A single tryptophan, just after two glycines in a loop, marks the site we are looking at. The target is a peroxiredoxin from Acidobacteriota, and the binder is a nanobody.

Here is the target: MKIKVGDMAPDFTLLQYDGQAVKPVSLHEFKGKKSVALAFFVFAFTGGWANLAKLEGADTQVLGVSVDSPFANHAFAMQNGITFPLLGDMDAKAIKAYGLEKEYHIGGATMASARRATFLIDKEGKVVEEQVDKEAVDPTKIVDACQLRKTAK

And here is the starting nanobody: QVQLQESGGGSVQAGGSLRLSCVASGSTSKINEMDWYRQAPGKQRELVAGIDRIGLIEYGDFVKGRFTISRDNAKNTVYLQMDSLKPEDTAVYYCAAETEKYFGPGPDYWGHGTQVTVSS

Backbone model:
């Protein structure tokens, strides 16, 4: 199912490891409190990644999601100076709910993971911007929407 | 900066094959992924295939095993072998490169494109 601007963002509860404890993180816990910049990535430690921390502000939370375990994601965050939570979606349930599951091929093997994508989700839980990797989307829209949320609130 | 040059396009009968090449030059050590996209008249640009630095490959859904992406790291070149070509594969094929970390939209650099025409 393809998520569109205007849709309610599918909820999830996924795990973060912060170096000391594993804790659940649910999308709905930010409802009424913060906008969420939700970023899906393919695999920890593979290829490049964009540091989305610049999207964080007083009213915006950044979350990363991949199929990696929360422990692998923690190590990846430490190695790369990532300061926002990286959540493990090992069963790909959130990835599938967002319509992002894609096959990848390497060394004769096939693996399922997330297509890279970024969603801006407002305080009511509605998708207000989306960028799915390898589709044409104006990158300034996500930044502009975040700034507009700051100005309007 | 990165420059990309496609070659290998042309005309072919349905069922035929073509091999596209894309040579990267400039700041090639910063390239994390190289891709092929295509755009037919009146349609949006769509992914054909991508290959990243470690050799992780993806294909567009329409490819269905007909196309194969590969690379030669020593030559900074990626290839697209296109077999079992159909008239709907007629498009301009673009090489693209991504140098940014991958929390974000697609390629930073694009080639000029090469025309592929498949006659019925």
């Amino acid at each position: 199912m393809k998520i569109k601007v205007g849709d309610m963002a599918p909820d999830f509860t996924l795990l973060q490891y912060d170096g000391q404890a594993v804790k659940p993180v649910s999308l709905h816990e930010f409802k009424g409190k913060k906008s969420v910049a939700l970023a899906f990535f393919v695999f920890a430690f593979t290829g490049g990644w964009a540091n989305l921390a610049k999207l964080e502000g007083a009213d915006t939370q950044v979350l990363g999601v991949s199929v990696d375990s929360p422990f692998a994601n923690h190590a990846f965050a430490m190695q790369n100076g990532i300061t926002f939570p990286l959540l493990g979606d090992m069963d790909a349930k959130a990835i599938k709910a967002y319509g992002l599951e894609k096959e990848y091929h390497i060394g004769g093997a096939t693996m399922a993971s997330a297509r890279r994508a970024t969603f801006l989700i407002d305080k009511e839980g509605k998708v207000v911007e989306e960028q799915v990797d390898k589709e044409a989307v104006d990158p300034t829209k996500i930044v502009d929407a975040c700034q507009l949320r700051k100005t309007a609130k | 900066q990165v420059q990309l040059q496609e070659s290998g396009g042309g005309s072919v009968q349905a069922g035929g094959s073509l091999r596209l090449s894309c040579v990267a030059s400039g700041s090639t050590s910063k390239i994390n992924e190289m891709d092929w996209y295509r755009q037919a008249p009146g349609k949006q640009r769509e992914l054909v295939a991508g290959i990243d630095r470690i050799g992780l490959i993806e294909y567009g859904d329409f490819v269905k095993g007909r196309f194969t992406i590969s690379r030669d790291n020593a030559k900074n070149t990626v290839y697209l072998q296109m077999d079992s070509l159909k008239p709907e594969d007629t498009a301009v094929y673009y090489c693209a490169a991504e140098t940014e970390k991958y929390f974000g939209p697609g390629p930073d650099y694009w080639g000029h494109g090469t025309q592929v025409t498949v006659s019925s």

Numbering runs sequentially along each chain, without an antibody scheme. All structures and effects on binding are computed, from a model's assessment of the interface, and none is measured.

At the outset, the nanobody's CDR3 lies against that loop, around target W49. CDR2 meets the target strand from K102 to I106, and several acidic binder residues pair with target R116 and K134. Each variant is built on the best design so far and compared with it. We call that design the reference.

We begin with E100->L and K101->G in CDR3, and predicted affinity decreases sharply. Binder E100 has no stable contact to lose, but K101 rests against target G48 and W49 and forms backbone hydrogen bonds with W49 and A50. Glycine may leave this stretch too flexible, though the variant cannot be placed reliably enough to tell.

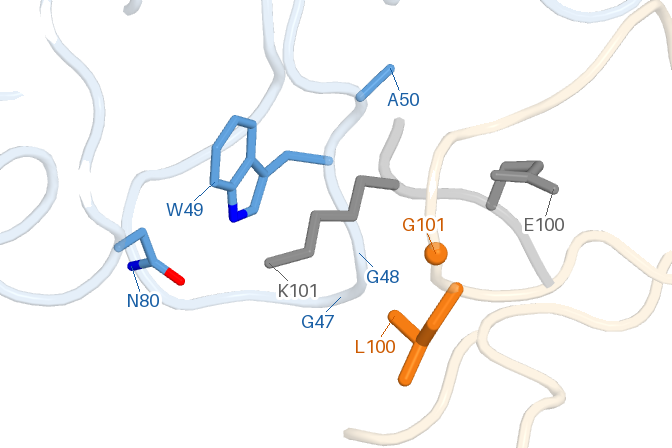
K101->G and E100->L are overlaid on the earlier pose near target G48, W49 and A50, with old side chains gray, new ones orange and target residues blue. Throughout, dashed lines are the polar contacts of just the one model drawn; the text goes by what most predictions agree on, which may be fewer bonds.

With N32->Y, D52->F and F103->Y, predicted affinity increases. In CDR1, Y32 covers target G47 and G48 and hydrogen-bonds to R116, where asparagine only grazed G48. In CDR2, F52 reaches target T46, replacing an aspartate with no lasting partner. Flat rings plausibly suit a loop with so little side-chain cover. The pose shifts too, and binder residue 103 leaves a hydrophobic patch around target F41 and W49 for D144. We cannot divide the credit, and all three mutations enter the reference.

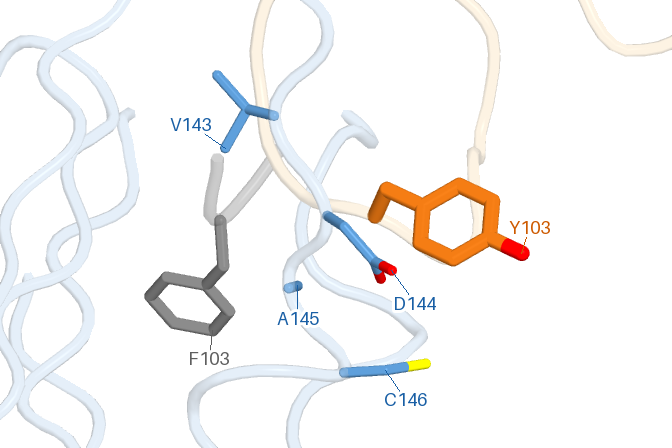
F103->Y is shown near target D144 and C146, with the old binder overlaid on the new pose.

Now take L56->F, E98->Y and Y102->R: predicted affinity decreases steeply. Binder F56 touches more of the target than leucine did, adding H105 and M111. But Y98 trades salt bridges with target R116 and K134 for a hydrogen bond to D133, and R102 loses tyrosine's contacts with target K54 and C146. The lost charge pairing may outweigh the extra packing.

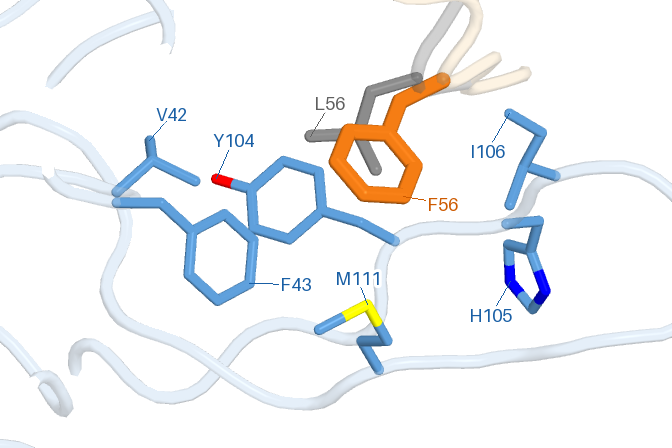
L56->F is shown among target F43, Y104, H105, I106 and M111.

E100->S, Y102->F and P105->S leave predicted affinity essentially unchanged. Binder S100 gives up hydrogen bonds to the backbone of target G48 and W49, F102 keeps contact with target K54, and S105 touches only lightly where proline sat snugly. A regained salt bridge from binder D35 to target K134 may compensate. The reference stays.

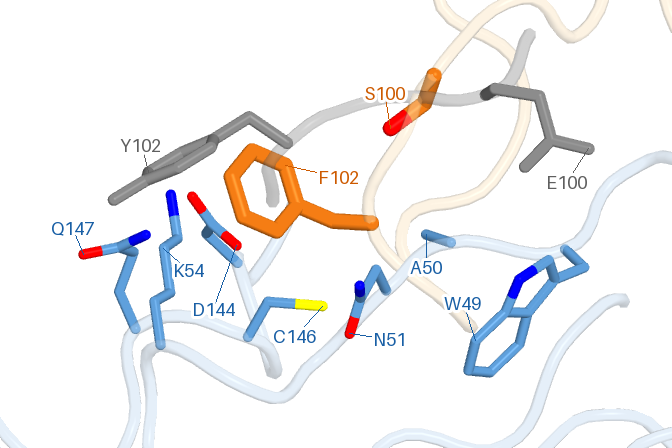
Y102->F and E100->S are shown near target W49, N51 and K54.

For F52->N, E100->L and K101->G, we see predicted affinity decrease. Binder N52 merely brushes target T46, L100 cannot make glutamate's hydrogen bonds, and G101 loses a backbone bond to target N51. All three weaken contact with the same loop, which is a likely explanation.

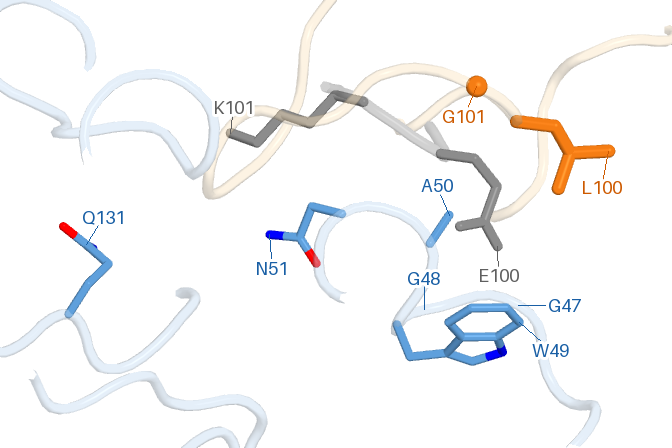
E100->L and K101->G are shown beside the target loop from G47 to N51.

Next come E33->Y, Y102->T and P107->N, and predicted affinity increases. The mutated residues hardly explain it. Binder Y33 surrenders salt bridges with target R116 and K134, T102 leaves K54 and C146 to graze A50, and N107 only skims V137. But the pose shifts, bringing binder D35 and W110 to target K134, and binder E98 against target V137. The benefit may lie in this new seating, and the variant becomes the reference.

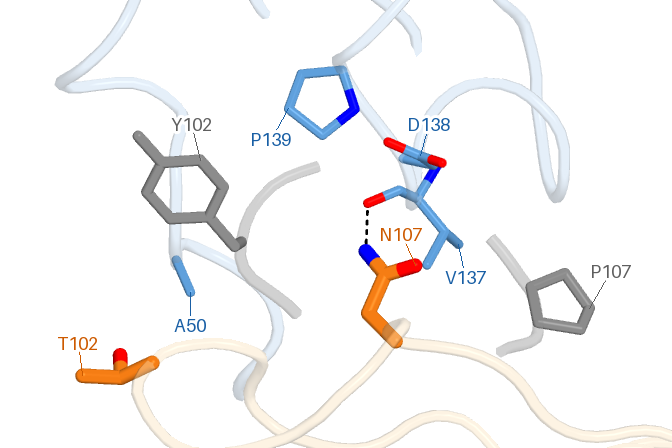
Y102->T and P107->N are shown near target A50 and V137, with the old binder overlaid on the new pose.

K30->S together with E100->S brings an increase in predicted affinity. Neither serine holds on to the target, and E100's hydrogen bond to target G48 disappears. Their neighbors gain, however: binder K101 pairs backbones with target W49, T102 meets N51, and F52 settles on G47. Perhaps a smaller residue 100 lets CDR3 sit closer in this pose, although the same mutation brought no gain in its earlier company. We carry both forward.

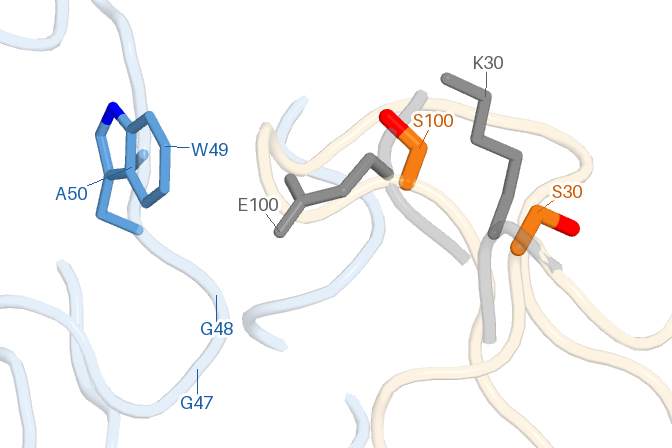
E100->S and K30->S are shown with target G47, G48, W49 and A50.

When we make Y32->S, G55->M and G104->T, predicted affinity decreases greatly. No dependable pose emerges, so we reason from the reference. Serine would remove the ring covering target G47 and G48. Binder G55 lies near target H105 and I106, and G104 pairs backbones with target V137, so neither may have room for a larger residue.

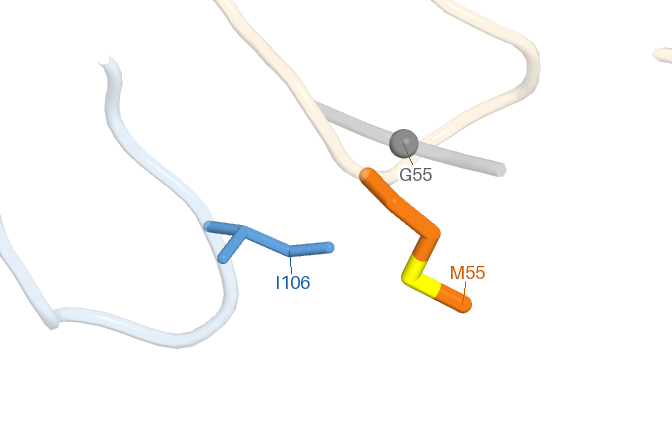
G55->M is overlaid on the earlier pose beside target I106.

Y33->E, K101->H and N107->A produce a large decrease in predicted affinity. Binder E33 recovers its salt bridges with target R116 and K134, and residue 107 has no firm contact either way. Yet the pose moves, H101 loses the backbone pairing with target W49, and binder Y103 slips off G48. The restored charge pairs apparently cannot make up for a looser hold on the loop.

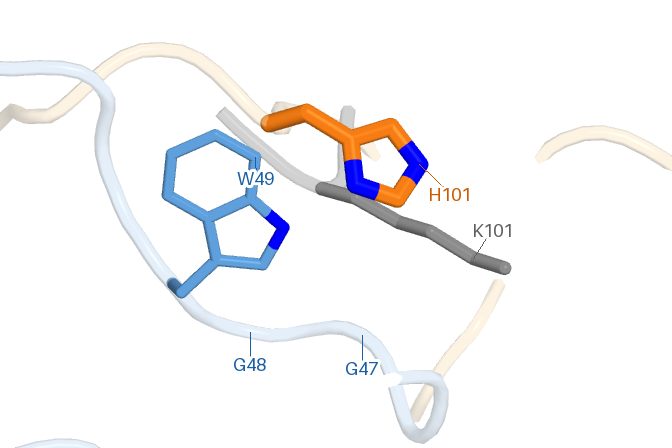
K101->H is shown beside target G47, G48 and W49.

With K101->F and P105->N, predicted affinity decreases. Binder F101 lies against target W49, A50 and R116, while N105 leaves D138 for P139 and a hydrogen bond to T140. These look like useful contacts, but the backbone bond from binder 101 to W49 is gone, as is the bond from binder Y103 to G48. Those bonds may be worth more.

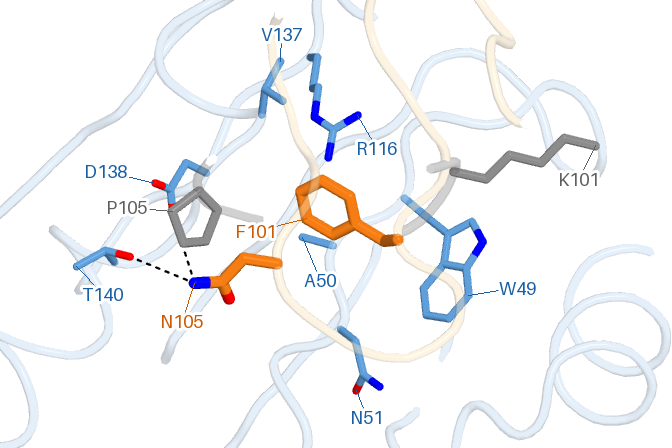
K101->F and P105->N are shown with target W49, A50, R116 and T140.

Our next variant carries Y33->H, F52->L and K101->S, and its predicted affinity decreases markedly. Binder H33 stays marginal near target R116, L52 leaves G47 and only brushes T46, and S101 disengages. As the pose shifts, binder Y103 also loses target G48, again suggesting that the hold on this loop matters.

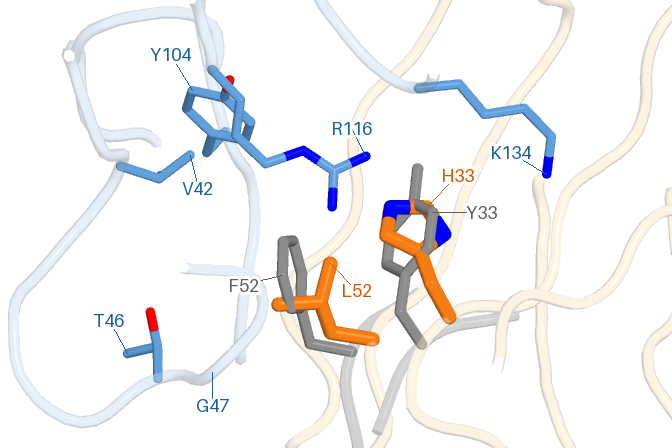
F52->L and Y33->H are shown near target T46, G47, R116 and K134.

G55->L, E58->V and T102->S also decrease predicted affinity by a wide margin. Binder L55 still skims target H105 and I106, and V58 keeps glutamate's neighbors, target K102 and Y104, though without a charge to complement the lysine. Binder S102 lets go of target N51, and K101 loses its bond to W49. These changes may contribute, but none clearly explains so large a drop.

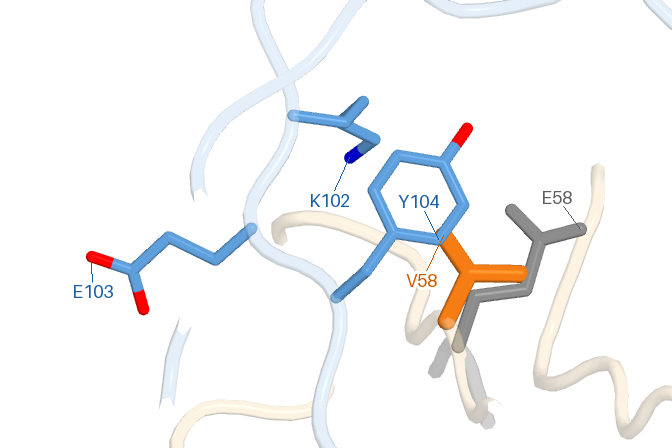
E58->V is shown against target K102, E103 and Y104.

Under L56->M, E98->A and Y103->T, the decrease in predicted affinity is severe. Binder M56 keeps leucine's partners, but A98 forfeits the salt bridges with target R116 and K134. In the reference, binder Y103 hydrogen-bonds to the backbone of target G48 and W49 and spans from that loop to A136, V137 and P139. Threonine keeps none of this, so positions 98 and 103 are the likelier causes.

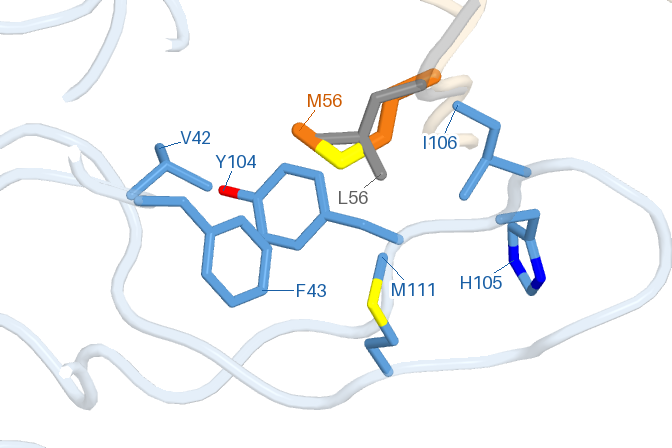
L56->M is shown among target F43, Y104 and I106.

Consider D35->N, I57->L and Y59->F, for which predicted affinity decreases strongly. Binder L57 and F59 preserve the backbone bonds to target H105 and K102. Neutral N35, however, cannot form a salt bridge with target K134, and in the shifted pose binder Y103 loses contacts with G48 and A136. The missing charge is a reasonable suspect, though it is not tested alone.

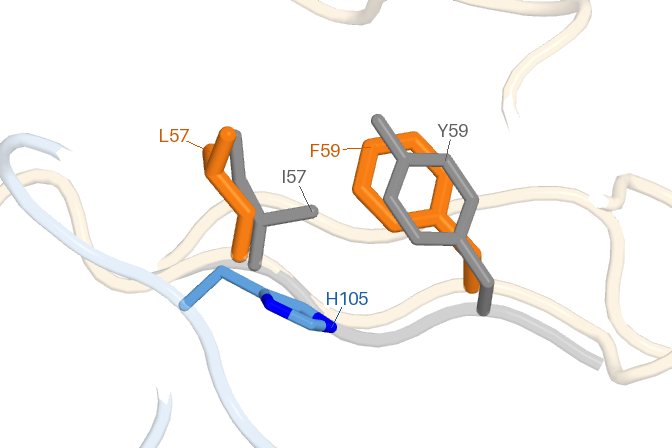
I57->L and Y59->F are shown beside target H105.

With Y32->D, L56->P and Y103->F, predicted affinity decreases substantially. Binder D32 scarcely reaches target G47, and P56 loses target Y104. Binder F103 moves into a hydrophobic patch including target F41, L52 and L86, abandoning tyrosine's hydrogen bonds and its contacts with A136, V137 and P139. The hydroxyl may help keep the ring at the loop.

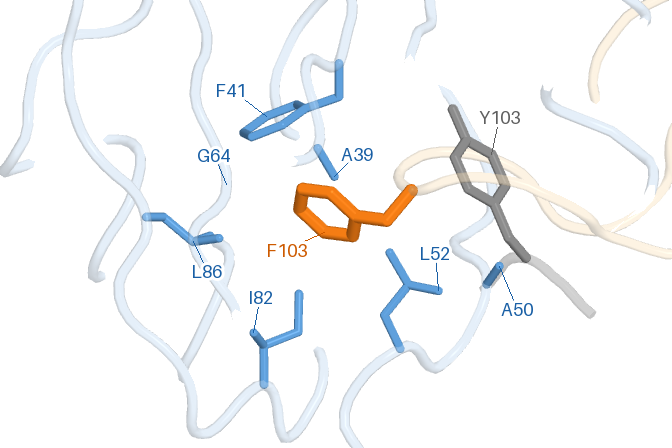
Y103->F is shown near target F41, L52 and L86, with the old binder overlaid on the new pose.

So the best design carries K30->S, N32->Y, E33->Y, D52->F, E100->S, Y102->T, F103->Y and P107->N. Its predicted affinity is far above the starting nanobody's, and its interface is modelled with confidence.

Here is its sequence: QVQLQESGGGSVQAGGSLRLSCVASGSTSSIYYMDWYRQAPGKQRELVAGIFRIGLIEYGDFVKGRFTISRDNAKNTVYLQMDSLKPEDTAVYYCAAETSKTYGPGNDYWGHGTQVTVSS

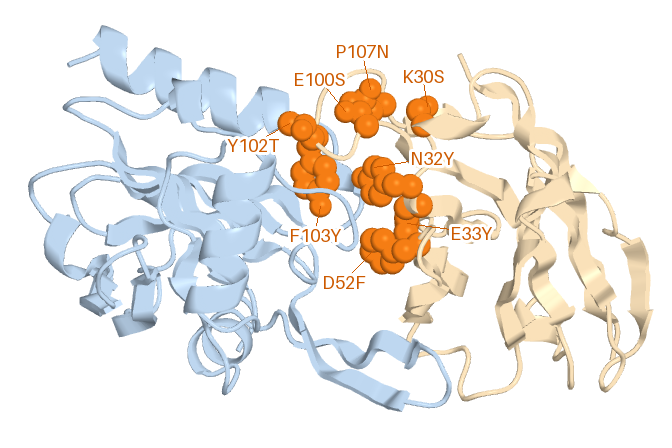
The whole final complex is shown with the target pale blue, the binder pale orange and the side chains that differ from the start as orange spheres.

What does this target want? The mutations came in groups, so these preferences are inferences. The predictions favor aromatic rings at binder 32 and 52 over the target's glycines, and tyrosine at 103 bridging the W49 loop and the helical residues around V137. They favor keeping binder K101 and G104, whose backbones pair with target W49 and V137, and they accept small polar residues at 100 and 102. Target K134 is best met by binder D35, E98 and D108, flanked by Y37 and W110, with E98 also serving target R116. Along the target strand, the predictions favor hydrophobic L56 and the backbone bonds from I57 and Y59.

They argue against replacing K101, enlarging G55 or G104, and neutralizing D35 or E98. Nor do they reward a new salt bridge or extra packing when it comes with a weaker hold on the tryptophan's loop.